# Fitting a nanobody to a greasy, charged helix

How do you grip a helix whose greasy side chains sit right beside charged ones? Covering hydrocarbon is usually favorable, but covering a charge costs it water and calls for a polar partner. This site, on a nitroreductase family protein from Bacillales, presents a nanobody with both.

Target: MRRINNTTKNIKESIDLLETMSNIVNVRHFESRSIPIKTLNLLFEAFSLGPSLANQQPWEIIEIEQEEVRKIVKATLDPFLTVGTTGGQSWLSSSPHVYLIINDLRRAEARIGQVGQVFSTQDTFAALQNLRIYAQIEGVGTSVVREFDTDLLKKELKIPDAYSPVAILAMGYSIDEPEIPPRFTFHEILHKGGVED

Starting nanobody: QVQLQESGGGLVQAGGSLRLSCAASGTNFNRYTYGWYRQAPGKERELVAGILRTGFPLYADSVKSRFTISRDNAKNTVYLQMNSLKPEDTAVYYCAAFRAGRSNLEYWGQGTQVTVSS

Numbering runs sequentially along each chain, with no antibody scheme. The target helix carries Ile11, Ile15 and Leu18 among Lys12, Asp16 and Glu19, with Glu177 on a nearby loop. All complexes here are computer models, and all outcomes are predictions rather than measurements. Each round applies script-chosen swaps to the baseline, the best design so far.

## The CDR loops around the helix

In round 1, L52Y/R102L appears detrimental to predicted binding. In the baseline, CDR2's Leu52 rests on target Leu18, while CDR3's Arg102 sits near the like-charged target Arg33. Removing that repulsion sounds helpful, so the bulky tyrosine may be at fault, but the variant has no reliable pose to inspect.

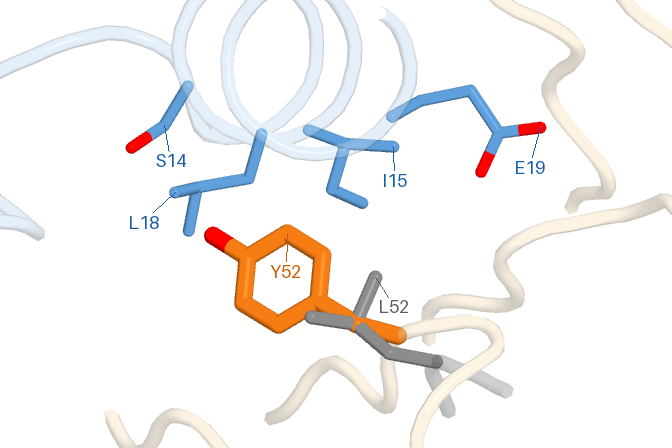
L52Y beside target Ile15, Leu18 and Glu19, with the old side chain gray, the new one orange and target residues blue. Only one of the repeated predictions is pictured each time, with dashes for its possible hydrogen bonds; some don't hold up in repeat predictions, and the text doesn't count them.

Round 2's R31K/T33I variant, set against the baseline, is a weaker predicted binder. Both swaps alter polar contacts in CDR1: Arg31's salt bridge to target Glu177 and Thr33's hydrogen bond to target Glu19. Lysine keeps the charge and isoleucine drops the hydroxyl, but their placement is uncertain, and neither can be blamed alone.

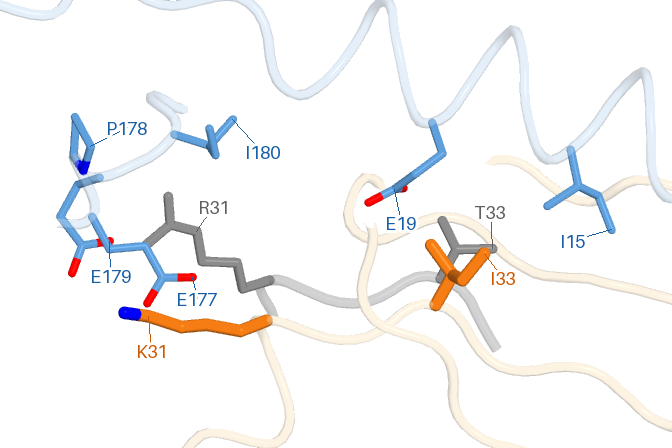
R31K/T33I near target Ile15, Glu19 and Glu177.

Basically, round 3's R31P/L58S pushes predicted binding downward. Proline cannot form the salt bridge, and serine offers less hydrocarbon than CDR2's Leu58, which covers target Ser14 and Ile15. Either loss could explain why no convincing complex emerges.

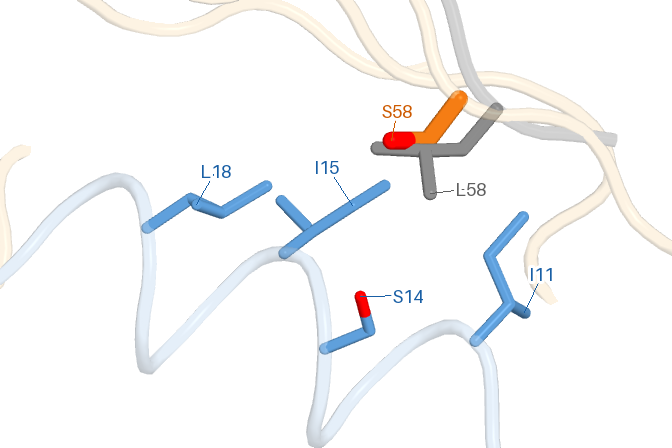
L58S beside target Ser14, Ile15 and Leu18.

After L52Y/A100K in round 4, modeled binding is worse than the baseline's. CDR3's small Ala100, which lies against target Thr20, becomes long and charged, and the docking is again unresolved. Both designs with binder Tyr52 fare poorly, hinting at crowding near target Leu18, though neither isolates it.

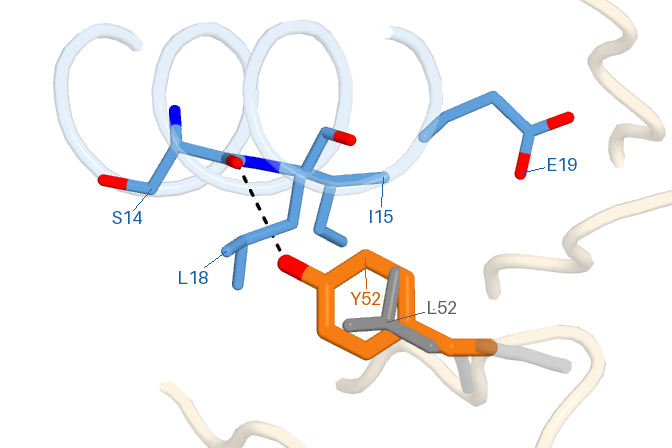
L52Y among target Ser14, Ile15, Leu18 and Glu19.

Round 5 brings F56Y/R99A, and the predicted direction is downward. Binder Phe56, which leans on target Phe186, gains a hydroxyl, while binder Arg99 loses the charge that pairs with target Glu177. That loss is a plausible cause, though no dependable structure confirms it.

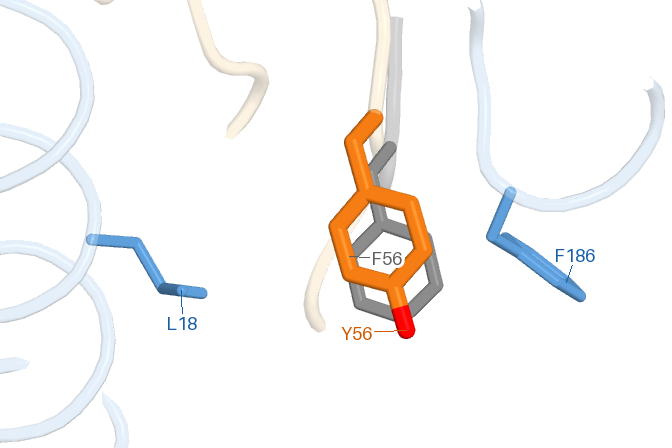
F56Y with target Leu18 and Phe186.

## CDR3 and the helix's charged side

In round 6, T54I/A100V appears beneficial to predicted binding. CDR2's Thr54 has no steady partner, whereas isoleucine grazes target Ser22. Binder Val100 trades alanine's contact with target Thr20 for packing against Asp16 and Glu19, a reminder that even acidic side chains offer carbon to lean on.

Nearby, binder Leu52 reaches target Ile15. Binder Arg53 gains packing and a backbone hydrogen bond with target Glu19, while losing its bond to the backbone of target Ser22. A snugger overall fit may explain the gain, and both swaps join the baseline.

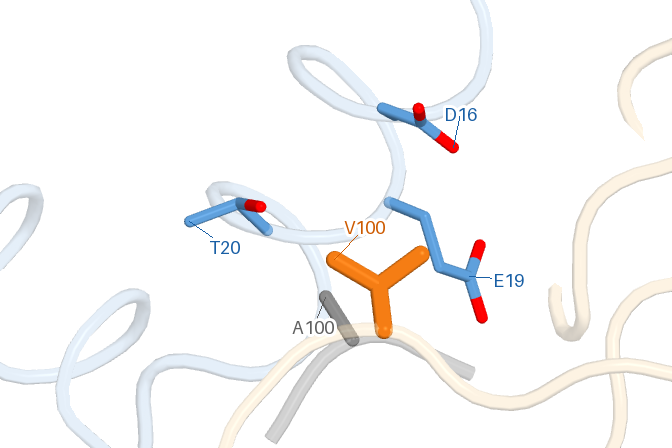
A100V beside target Asp16, Glu19 and Thr20.

Set against this new baseline, round 7's N28D/F98W variant is a far stronger predicted binder. CDR3's Phe98 touches target Lys12 and Ile15. Tryptophan keeps the Lys12 contact and hydrogen bonds to target Asp16, using a ring NH that phenylalanine lacks.

Binder position 28 has no lasting contact before or after, so tryptophan is the likelier contributor, although it is not tested alone. The gain comes despite lost salt bridges from binder Arg31 to target Glu177 and from binder Arg53 to target Glu19. Both swaps carry forward.

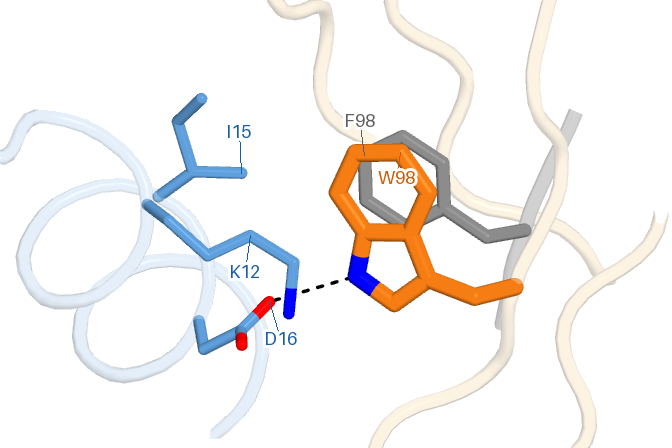
F98W with target Lys12, Ile15 and Asp16.

## Along the helix from Ile11 to Asn23

Basically, round 8's R53N/L58Y pushes predicted binding sharply downward. Binder Arg53 lies on target Glu19 and hydrogen bonds to Asn23, while binder Leu58 nestles against target Ser14, Ile15 and Leu18. Asparagine may be too short or tyrosine too large, but the model cannot place this variant with confidence.

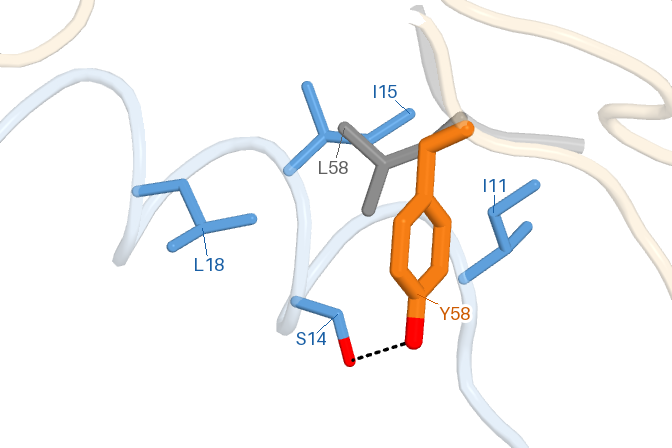
L58Y among target Ile11, Ser14, Ile15 and Leu18.

After T33R/G50E in round 9, computed binding is far worse than the baseline's. Binder Thr33 bonds to target Glu19, and binder Gly50 just brushes target Ile11 and Ile15. No trustworthy pose results, perhaps because long, charged side chains have little room or water beside this greasy patch.

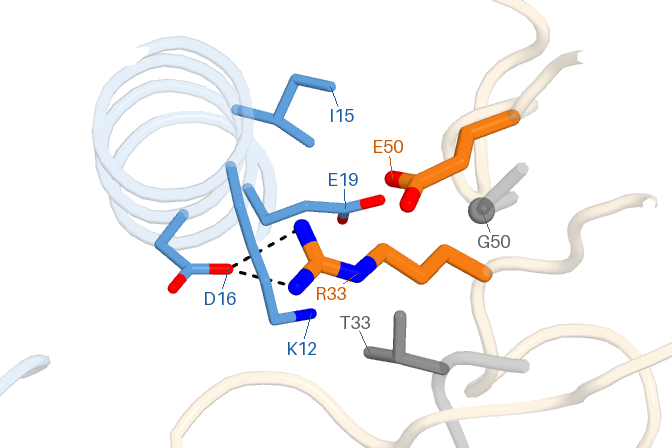
T33R/G50E near target Lys12, Ile15, Asp16 and Glu19.

Round 10 tries W98Y/R102Y, and the predicted direction is steeply downward. Binder Tyr98 touches target Lys12 and Ile15, as phenylalanine does, but misses the bond to Asp16. Binder position 102 merely exchanges a glancing contact with target Glu138 for one with Gln136. Binder Arg53 regains its salt bridge to target Glu19 without rescuing the design, all of which supports a central role for tryptophan.

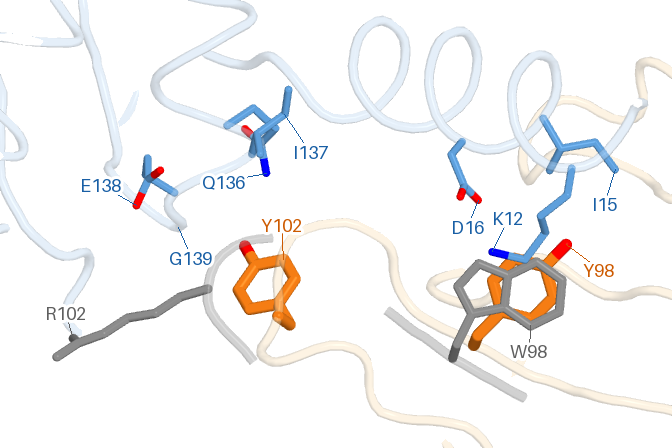
W98Y/R102Y with target Lys12, Ile15, Asp16, Gln136 and Glu138.

In round 11, R53T/V100N appears detrimental to modeled binding. Binder Thr53 adds a hydrogen bond to target Glu19 but no longer reaches Asn23. Binder Asn100 bonds to target Thr20 and the Asp16 backbone, giving up valine's packing on Glu19. Elsewhere, binder Thr33 loses its bond to target Glu19, and target Glu177 regains binder Arg31 as a salt-bridge partner but also faces the like-charged binder Asp28. The new hydrogen bonds may not repay the cost of shedding water.

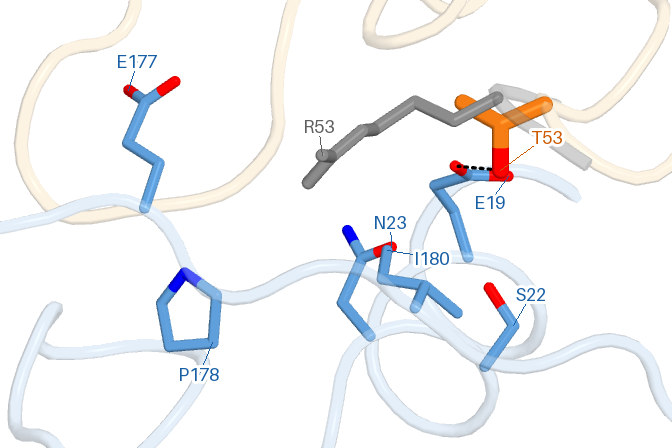
R53T beside target Glu19, Ser22 and Asn23.

## CDR1, CDR2 and the rim

Round 12's N30S/P57A variant, set against the baseline, is a roughly equivalent predicted binder. Neither binder position holds a steady target contact with either side chain, which fits the result. The swaps are not kept.

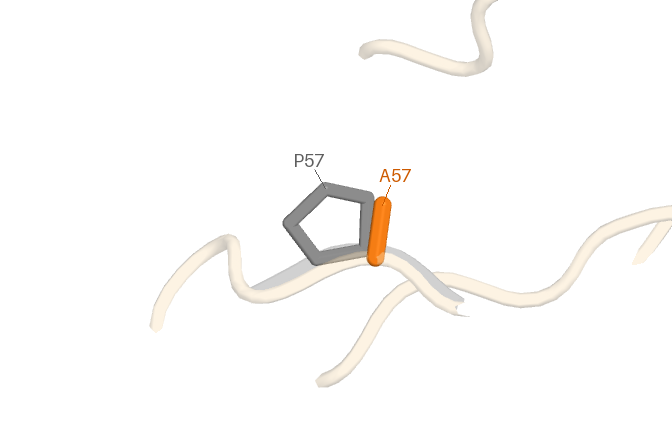
P57A, with no target residue close enough to draw.

Basically, round 13's R53A/I54M moves predicted binding almost nowhere. Binder Ala53 keeps the backbone hydrogen bond to target Glu19 while losing arginine's packing and its bond to target Asn23. Binder Met54 skims target Ser22 much as isoleucine does. Binder Arg31 recovers its salt bridge to target Glu177 and bonds to its backbone, possibly compensating, though binder Asp28 also nears that acid. The baseline stands.

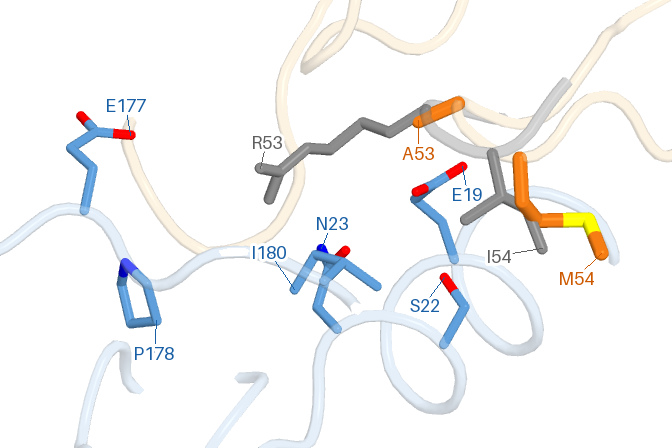
R53A/I54M near target Glu19, Ser22, Asn23 and Ile180.

After G50V/I54W in round 14, expected binding is far worse than the baseline's. Binder Gly50 lightly touches target Ile11 and Ile15, as binder Ile54 does target Ser22 and Ile180. Both swaps add bulk, and no clear binding mode survives, suggesting that a light contact need not mean spare room.

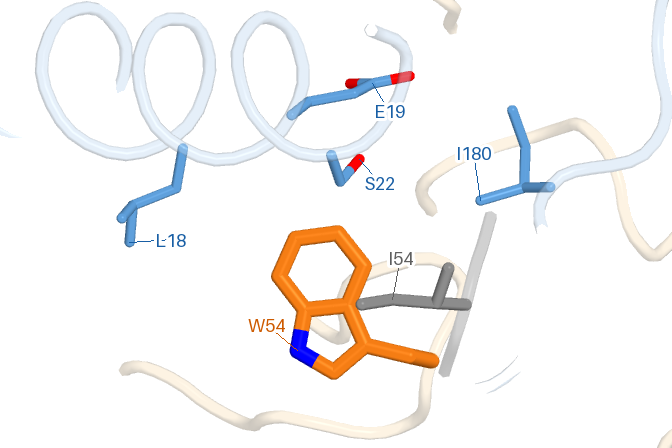
I54W among target Leu18, Glu19, Ser22 and Ile180.

Round 15 makes R31L/T33I, and the predicted direction is upward. Binder Leu31 rests on target Glu177, as does the baseline's arginine, which forms no salt bridge there. Binder Ile33 exchanges threonine's hydrogen bond for packing on target Ile15 and Glu19, and binder Ile54 settles against target Ser22. Broader packing plausibly outweighs the lost bond, and both swaps are kept. T33I also features in the weaker round 2 design, so its companion swap or the surrounding sequence seems to matter.

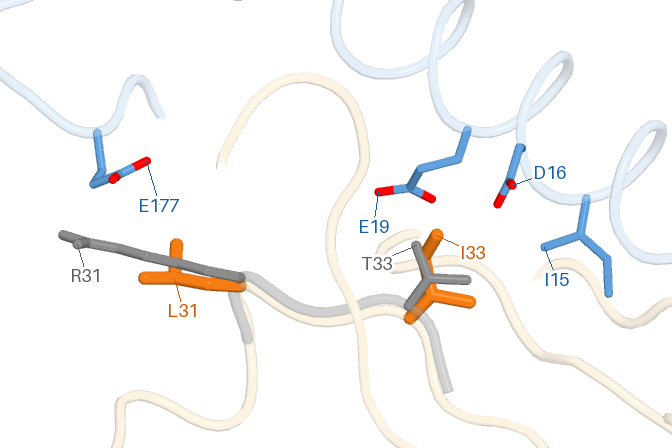
R31L/T33I with target Ile15, Glu19 and Glu177.

## The whole interface

The best design combines N28D/R31L/T33I/T54I/F98W/A100V. Its interface is confidently modeled, and its predicted binding is far better than the starting nanobody's.

Final nanobody: QVQLQESGGGLVQAGGSLRLSCAASGTDFNLYIYGWYRQAPGKERELVAGILRIGFPLYADSVKSRFTISRDNAKNTVYLQMNSLKPEDTAVYYCAAWRVGRSNLEYWGQGTQVTVSS

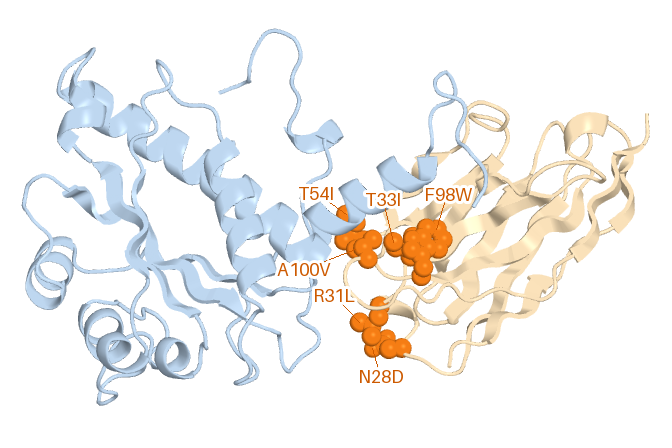
The final complex, with the target pale blue, the binder pale orange and side chains that differ from the start as orange spheres.

The predictions favor a binder that covers this helix with medium-sized hydrophobic side chains and a few well-placed polar groups. The best-supported preference is tryptophan at binder position 98, lying on target Lys12 and bonding to Asp16. Binder Ile33, Leu47, Leu52, Phe56 and Leu58 cover the target's Ile11, Ile15 and Leu18 strip, while binder Val100 and Ile54 extend the packing to target Asp16, Glu19 and Ser22.

Binder position 53 supplies a backbone hydrogen bond to target Glu19, and its arginine seems replaceable in some settings. At target Glu177, the favored design uses binder Leu31 for packing and binder Arg99 and Arg102 for charge pairing.

Because the swaps come in pairs, the cautions are inferences. On the binder, the predictions favor keeping glycine at 50 and leucine at 52 and 58, and avoiding arginine at 33, a bulky ring at 54, and polar or charged side chains at 100.